# Antibody Fv variants against a bacterial 8-oxo-dGTP diphosphatase

A tyrosine, flanked by an alanine and a glutamate, marked the strand side of this site on a bacterial 8-oxo-dGTP diphosphatase. The site also took in a helix and the acidic loop following it.

Target sequence: MEQANQRPIRVVAGLIFHDRRLLACQRHAGATFPLKWEFPGGKVENGESDLDALRRELKEELGIDVHDAELISAYEHSYNGGPRVSLCFYNVKSFHGEATNLVFQQISWEKVTDLGSLDFLEGDRRLIEQLLASDGEAPSDVERGR

Starting Fv: VH: QVQLQESGPGLVKPSETLSLTCTVSGFSVSKKDLHWVRQAPGKGLEWLGVIEYNGRTTYNTPFTSRLTISVDTSKNQFSLKLSSVTAADTAVYYCARLNVIARDHWGQGTLVTVSS VL: EIVLTQSPDFQSVTPKEKVTITCRASQSVVLALHWYQQKPDQSPKLLIKFVSTLESGIPSRFSGSGSGTDFTLTINSLEAEDAATYYCQQMITDLLTFGQGTKLEIK

Here is the predicted structure of the unmutated complex.
């Protein structure tokens, strides 16, 4: 028997570093989990790879064309009243274009040490803890363009 | 340069407490997740537990009643205490900084023999 | 607790052969499966992180694949220096676990 409708929803998110700051995005007031902060990304669709999903989501949300990305964290999370999600966080190593706010309430370039002052989605908090525990060995600034 | 070095007695009597210290350099013990892992002779790696950068501890299930991991920030050290030891606790003990976002760093290991 | 079961426990191998080691998780670890190499009298060394990402300095003859519960480490053209014990490892929960190990010896 297939267990497909019990599988966690696969979600990808991009970590975009610039000048030792990480791009944090605030969900729109009209969205689920309104005004919570997150890293940009979304659900992997049927037939998509993680990288294809990341490219699609970051193009839609920030207008950038992701060239290269590397998985740096993955775990499961359960939100109250929702299904389990499998969260996969990618370091965006290179992209073309300028990150532009196309869908969010706001976007902000934050020092990792300041992320605790933002009201992040509960599912992203383990990643933030992992970044803090890396003590400056986090991924370096992203390469832009061609 | 990141370095970790285990120290402590190489011989411990049964029923006593095994006590080891890991001295670190190149980073602060209060800013990293720090692990103890052991390996019995001829056997595989066994994770013992972690103390996280925020002070939270998690111990592997068989050790929850006997294991304490703690930090001493003034000496830049973290330590392991394993109570009520038996011959089954004879192993090489490693301290390690394990963070898959960043590079692994391991001590060289220290053999502790439990013998009456 | 997530149990990682490796296969085989031991393999005697010839240089230049392709070697495959498997790791099965008792429940899904998504992509959070890592491989360590340990040579005699040495500390473990991280070889591959997140299934397929080689650590810096690791030769390209090493590769990894899999997802969910089933994972594979491959050495495409074995070198004598690859004689070691290999461990898979996961950290998807608070409880870190290692596989029981696979020892490779050179014939």
């Amino acid at each position: 028997m297939e267990q497909a409708n019990q599988r966690p929803i696969r979600v990808v998110a991009g970590l975009i570093f610039h000048d030792r700051r990480l791009l944090a995005c605030q969900r729109h007031a009209g969205a689920t989990f309104p005004l919570k902060w997150e890293f940009p990304g979304g659900k992997v669709e049927n037939g998509e790879s993680d990288l294809d999903a990341l490219r699609r989501e970051l193009k839609e949300e920030l207008g950038i064309d992701v060239h290269d990305a590397e998985l740096i964290s993955a775990y499961e999370h359960s939100y109250n009243g929702g299904p389990r999600v499998s969260l996969c966080f990618y370091n965006v190593k290179s992209f073309h274009g300028e990150a532009t706010n196309l869908v969010f309430q706001q976007i902000s370039w934050e020092k990792v040490t300041d992320l605790g002052s933002l009201d992040f989605l509960e599912g992203d908090r383990r990643l933030i803890e992992q970044l803090l525990a890396s003590d400056g060995e986090a991924p370096s600034d992203v390469e832009r363009g061609r | 340069q990141v370095q970790l070095q285990e120290s402590g007695p190489g011989l411990v009597k049964p029923s006593e407490t095994l006590s080891l210290t890991c001295t670190v350099s190149g980073f602060s013990v209060s800013k990293k997740d720090l692990h103890w892992v052991r390996q019995a002779p001829g056997k595989g790696l066994e994770w013992l537990g972690v103390i996280e950068y925020n002070g939270r501890t998690t111990y592997n299930t068989p050790f929850t009643s006997r294991l304490t991991i703690s930090v001493d920030t003034s000496k830049n050290q973290f330590s392991l205490k394993l109570s009520s030891v038996t011959a089954a606790d004879t192993a090489v003990y490693y301290c390690a900084r394990l963070n898959v976002i960043a590079r692994d760093h391991w001590g060289q290991g220290t053999l502790v023999t439990v013998s009456s | 607790e997530i149990v990682l079961t490796q296969s085989p426990d031991f393999q005697s191998v010839t240089p230049k052969e392709k070697v495959t080691i498997t790791c099965r998780a008792s429940q899904s670890v998504v992509l959070a499966l890592h491989w360590y190499q340990q040579k005699p009298d040495q500390s473990p060394k991280l070889l591959i992180k997140f299934v397929s990402t080689l650590e810096s300095g690791i030769p390209s003859r090493f590769s990894g694949s899999g997802s969910g519960t089933d994972f594979t480490l491959t050495i495409n053209s074995l070198e004598a220096e690859d004689a070691a014990t290999y461990y898979c490892q996961q950290m998807i929960t608070d409880l870190l676990t290692f596989g029981q190990g696979t020892k490779l010896e050179i014939k």

Binding was never measured, and all structures and outcomes here were predicted by computation. Each variant was compared with the parent, meaning the best design up to that point. Antibody residues carry VH or VL and are numbered sequentially along each chain; unprefixed residues belong to the target.

## CDR-H2 and CDR-H1 beside the helix

VH N54->S changed a CDR-H2 asparagine that had no consistent contact with the target. The predicted interaction gained strength over the starting design, and this variant became the parent. The serine only grazed E129, while contacts shifted elsewhere: VH V100 reached S73 and VL I92 reached E76, but VH R97 lost its salt bridge to E137, VH I101 left I72, and VL V30 left S86. These contacts did not clearly explain the gain.

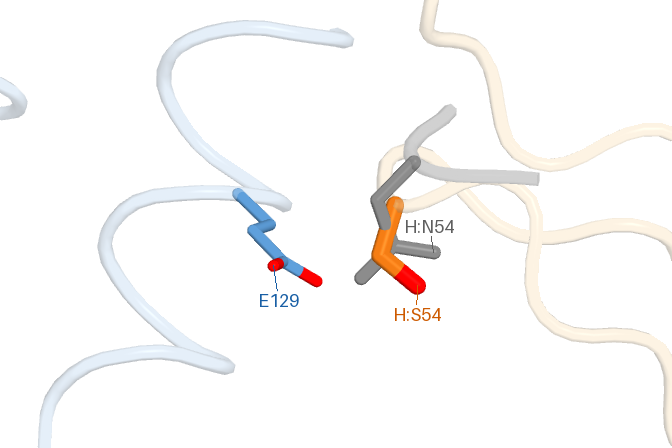
VH N54->S near E129, with the old binder laid onto the new pose, the old side chain in gray, the new one in orange and the target residue in blue. Here and below, any dashes link polar atoms that lie close in one sampled model; only those that persist from model to model count as bonds in the text.

VH K31->G removed a CDR-H1 side chain at a position that brushed A133. Incorporating it was not expected to alter affinity, and the parent stayed. Glycine kept the same faint contact, suggesting that the lysine contributed little.

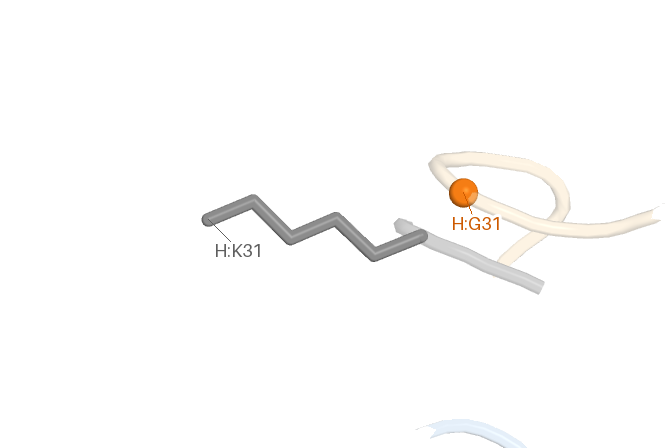
VH K31->G, with no target residue close enough to be drawn.

## CDR-H3 and the VL loops along the strands

VH V100->A + VL F50->S shrank a CDR-H3 valine lying against S73 and a CDR-L2 ring covering L71, I72, S73 and A74. The pair severely compromised predicted affinity and was dropped. No reliable bound arrangement emerged. Loss of nonpolar surface over the strand was a plausible cause, though neither change was tested alone.

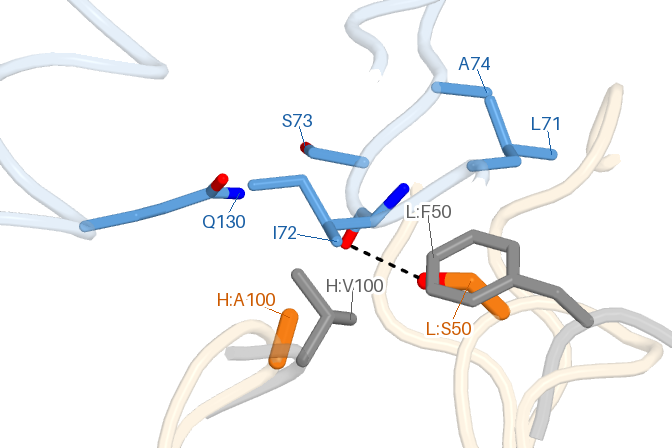
VL F50->S + VH V100->A, with L71, I72, S73, A74 and Q130.

VH N99->E + VL L31->Y replaced a CDR-H3 asparagine, which hydrogen-bonded to the Q130 backbone and touched S134, and a CDR-L1 leucine resting on L71. Against the parent, this variant likely lost on binding by a wide modelled margin, and it was set aside. The Fv again could not be placed with confidence. Glutamate may have been unable to replace the amide's bond, or tyrosine may have crowded L71.

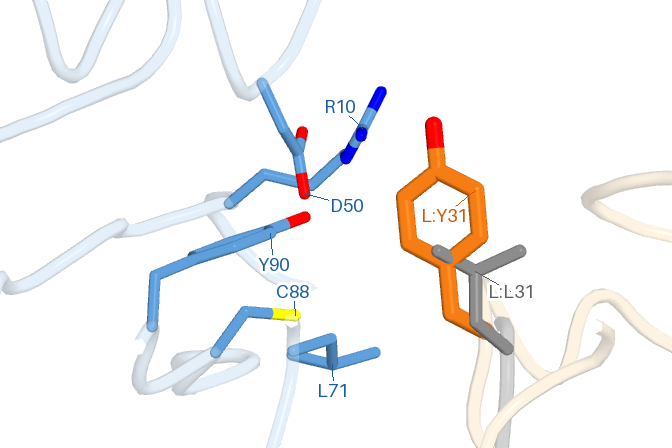
VL L31->Y, with R10, D50, L71, C88 and Y90.

VL I92->F altered a CDR-L3 residue that contacted Y75 and E76 and shared a backbone-to-backbone hydrogen bond with E76. Binding rose sharply, per the model, and the change was carried forward. Phenylalanine retained those interactions and added A74 and S86. Its broad, flat ring probably covered the strand surface more fully than a branched aliphatic side chain could.

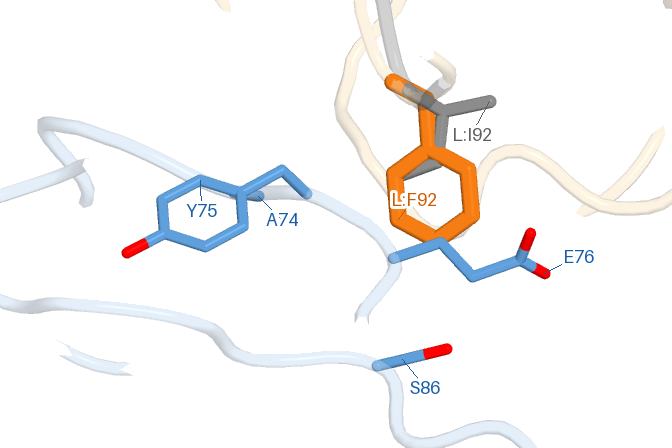
VL I92->F, with A74, Y75, E76 and S86.

VH V100->P put proline in place of the valine against S73. The computed interaction kept the strength of the parent, which was retained. Proline leaned on Q130 instead, apparently trading one small contact for another of similar worth.

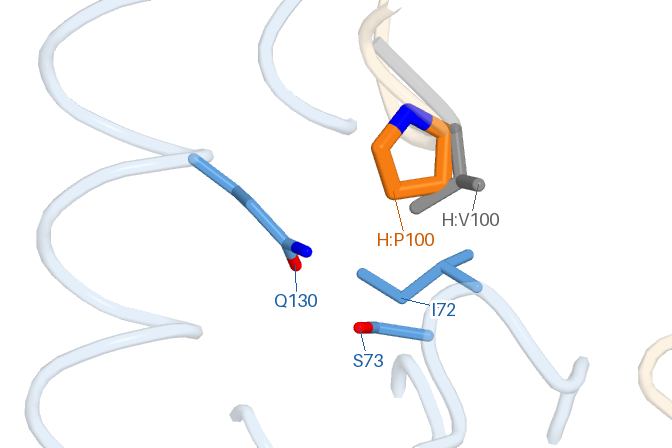
VH V100->P, with I72, S73 and Q130.

VL F92->L exchanged the ring spanning A74, Y75, E76 and S86 for an aliphatic group. Incorporating it was predicted to reduce affinity greatly, so phenylalanine stayed. Leucine still met Y75 and E76 but missed A74 and S86, and its backbone bonded to R126 instead of E76. Added contacts of VH K32 with D135 and VL F50 with A74 did not compensate. Hydrophobicity alone seemed insufficient here.

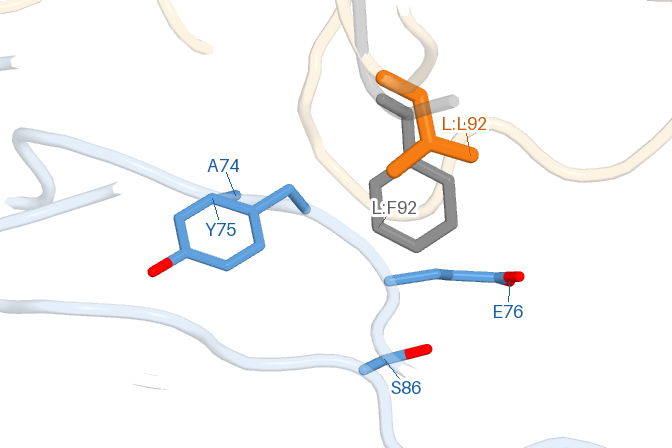
VL F92->L, with A74, Y75, E76 and S86.

## The helix face and CDR-L3

VH Y53->R + VH N99->V replaced the CDR-H2 tyrosine lying across E129, L132 and A133, along with the asparagine bonded to the Q130 backbone. Together they badly compromised modelled affinity and were not kept. Arginine formed a salt bridge with E129 and held L132 but lost A133. Valine, whose side chain cannot hydrogen-bond, merely skimmed Q130, A133 and S134. VH R97 also lost a bond to the A133 backbone, and VH V100 left S73. Either change could have been responsible.

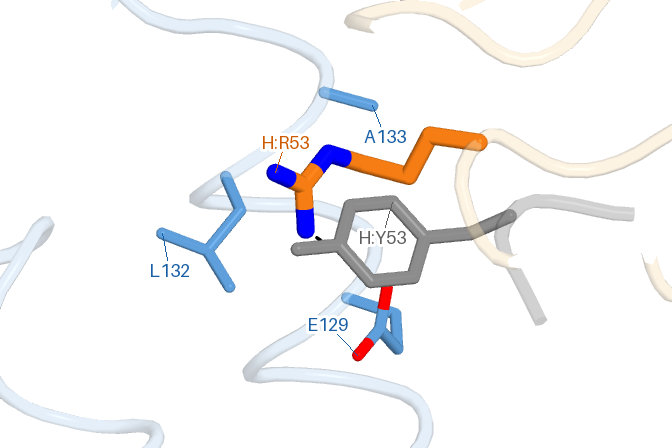
VH Y53->R, with E129, L132 and A133.

VL D94->L took away a CDR-L3 aspartate salt-bridged to R126. In the prediction it likely tied with the parent on binding, and it was not adopted. Leucine made only glancing contact with R126. The salt bridge may have been worth little, as is common when water competes for both charges.

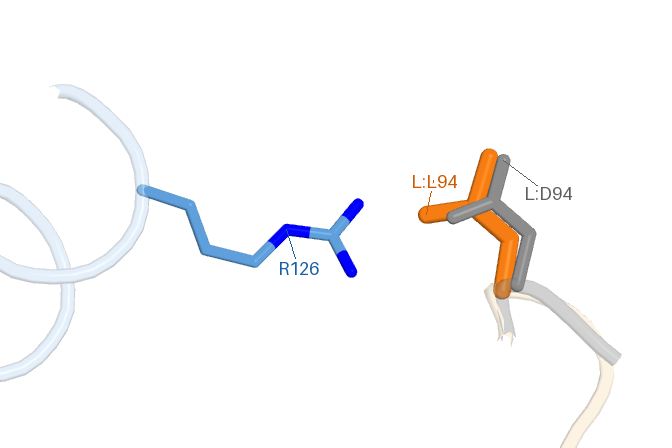
VL D94->L, with R126.

VL F92->P substituted proline for the phenylalanine that covered A74, Y75, E76 and S86 and bonded to the E76 backbone. Binding dropped steeply, per the model, and the parent stood. Proline was left just brushing R126. VH V100 moved from S73 to Q130 and VH K32 left A133, while VH H105 bonded to E137 and VL V30 met E76. Lacking both an aromatic ring and a backbone NH, proline presumably could neither cover the strand nor pair with it.

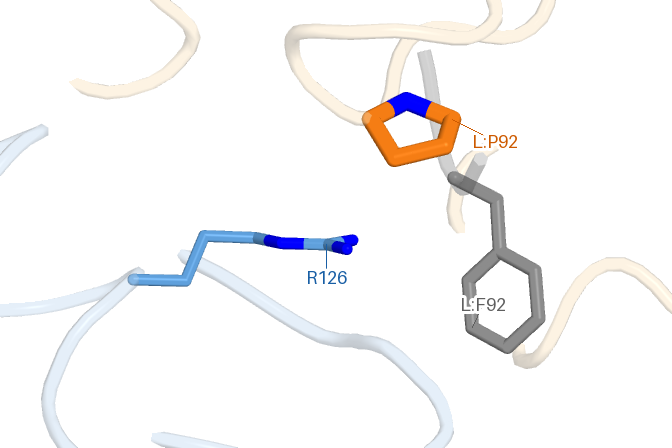
VL F92->P near R126, with the old binder laid onto the new pose.

## The helix end and the acidic loop

VH N99->T changed only the asparagine bonded to the Q130 backbone. The predicted interaction lost much of its strength against the parent, and the variant was discarded. Threonine scarcely reached Q130, and VH R103 lost its backbone hydrogen bond to E137. Although polar, threonine is short and branched like valine, so the position appeared to need the reach and hydrogen-bond donor of the asparagine amide.

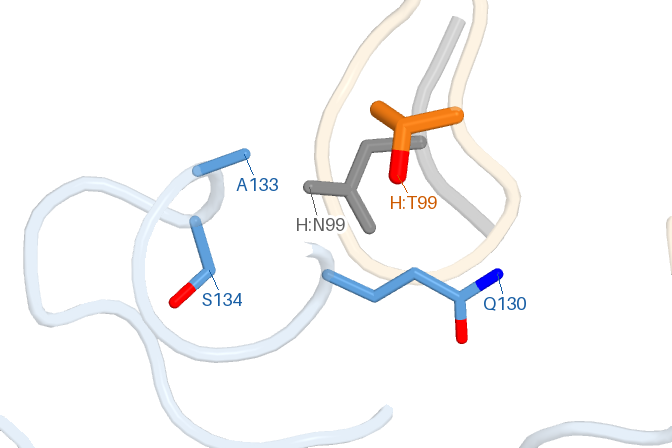
VH N99->T, with Q130, A133 and S134.

VH K32->W replaced a CDR-H1 lysine that lay against A133 and formed a salt bridge with D135. Incorporating it was expected to reduce affinity substantially, so lysine remained. Tryptophan contacted A133, S134 and D135 but offered no charge, and VH R97 lost both its bond to the A133 backbone and its own salt bridge to D135. This acidic spot seemed to prefer positive partners to added bulk.

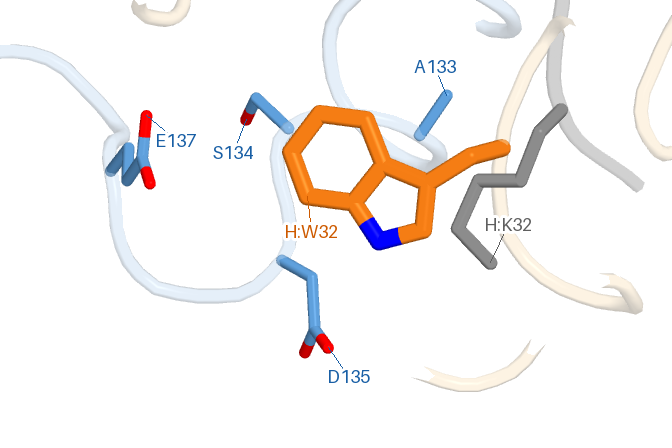
VH K32->W, with A133, S134, D135 and E137.

VH R103->K + VL F92->L changed a CDR-H3 arginine, which held E137 by a salt bridge and a backbone hydrogen bond, together with the ring over A74, Y75, E76 and S86. The combination heavily compromised computed affinity and was dropped. Lysine kept only the backbone bond. Leucine again lost A74 and S86 and switched its backbone bond from E76 to R126, while VH N99 gained contact with S134. Since the leucine alone had caused a large predicted loss, the lysine's effect remained unknown.

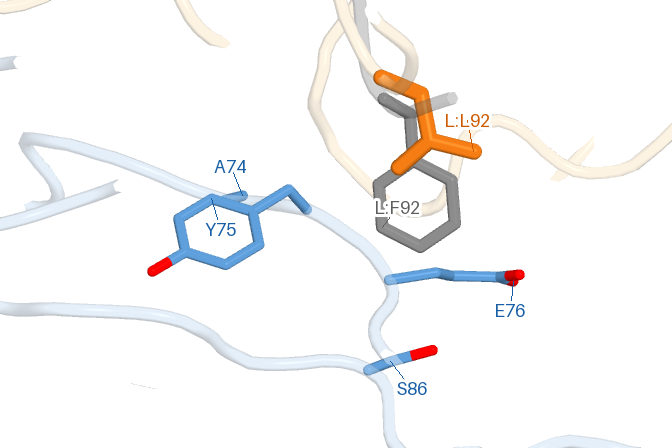
VL F92->L, with A74, Y75, E76 and S86.

## The helix flank and CDR-L1

VH E52->L + VH V100->P changed a CDR-H2 glutamate with no persistent target contact and the valine against S73. Against the parent, the pair likely won on predicted binding, and both changes were carried forward. Leucine lightly touched R126, while proline and VH N99 both settled against Q130. Proline alone had tied, which pointed to the leucine or to the combination. VH E52 had sat near E129 in the starting design, so removing its charge may have eased repulsion.

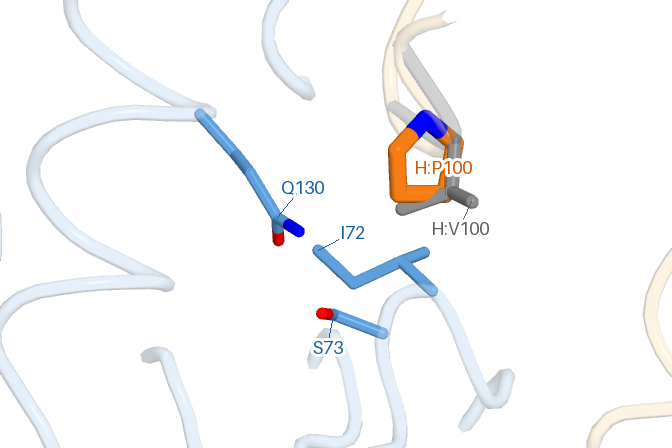
VH V100->P, with I72, S73 and Q130.

VL V30->S placed a hydroxyl where a CDR-L1 valine had rested on R10. Binding held steady, per the model, and the parent was unchanged. Serine hydrogen-bonded to S86, and VL A32 and VL F50 gained contact with A74, probably an even exchange for the contact with R10.

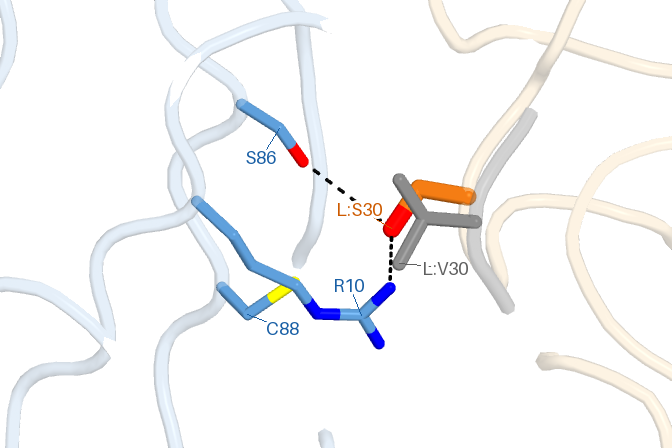
VL V30->S, with R10, S86 and C88.

## The interface as a whole

The best design carried VH E52->L + VH N54->S + VH V100->P + VL I92->F. It ranked far above the start in predicted binding, and its interface was modelled with confidence.

Final Fv: VH: QVQLQESGPGLVKPSETLSLTCTVSGFSVSKKDLHWVRQAPGKGLEWLGVILYSGRTTYNTPFTSRLTISVDTSKNQFSLKLSSVTAADTAVYYCARLNPIARDHWGQGTLVTVSS VL: EIVLTQSPDFQSVTPKEKVTITCRASQSVVLALHWYQQKPDQSPKLLIKFVSTLESGIPSRFSGSGSGTDFTLTINSLEAEDAATYYCQQMFTDLLTFGQGTKLEIK

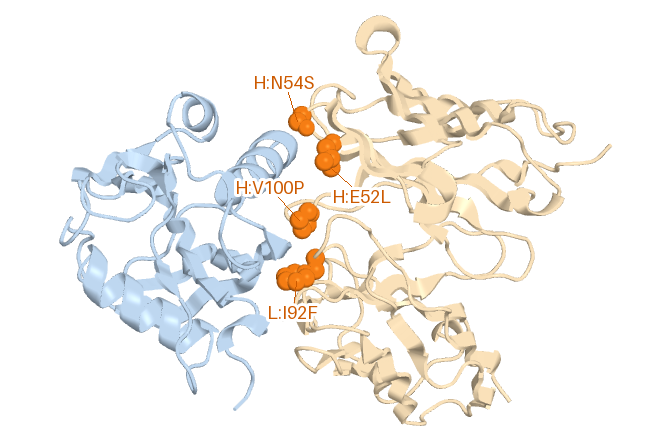
The whole final complex, with the target in pale blue, the binder in pale orange and side chains differing from the start as orange spheres.

On the strands, the predictions favored an aromatic ring at VL 92, covering A74, Y75, E76 and S86 while its backbone paired with E76. On the helix they favored asparagine at VH 99, bonded to the Q130 backbone. At the acidic loop they favored lysine at VH 32, which joined VH R97 at D135 while VH R103 engaged E137. Serine at VH 54 was also preferred, as was leucine at VH 52 together with proline at VH 100.

VL L31, VL F50, VH Y53 and VH I101 supplied nonpolar or aromatic contact, though no variant isolated their contributions. VH 31, VL 30 and VL 94 each tolerated the one change tried. The predictions argued against aliphatic residues or proline at VL 92, short branched side chains at VH 99, and trading the positive charge at VH 32 for aromatic bulk.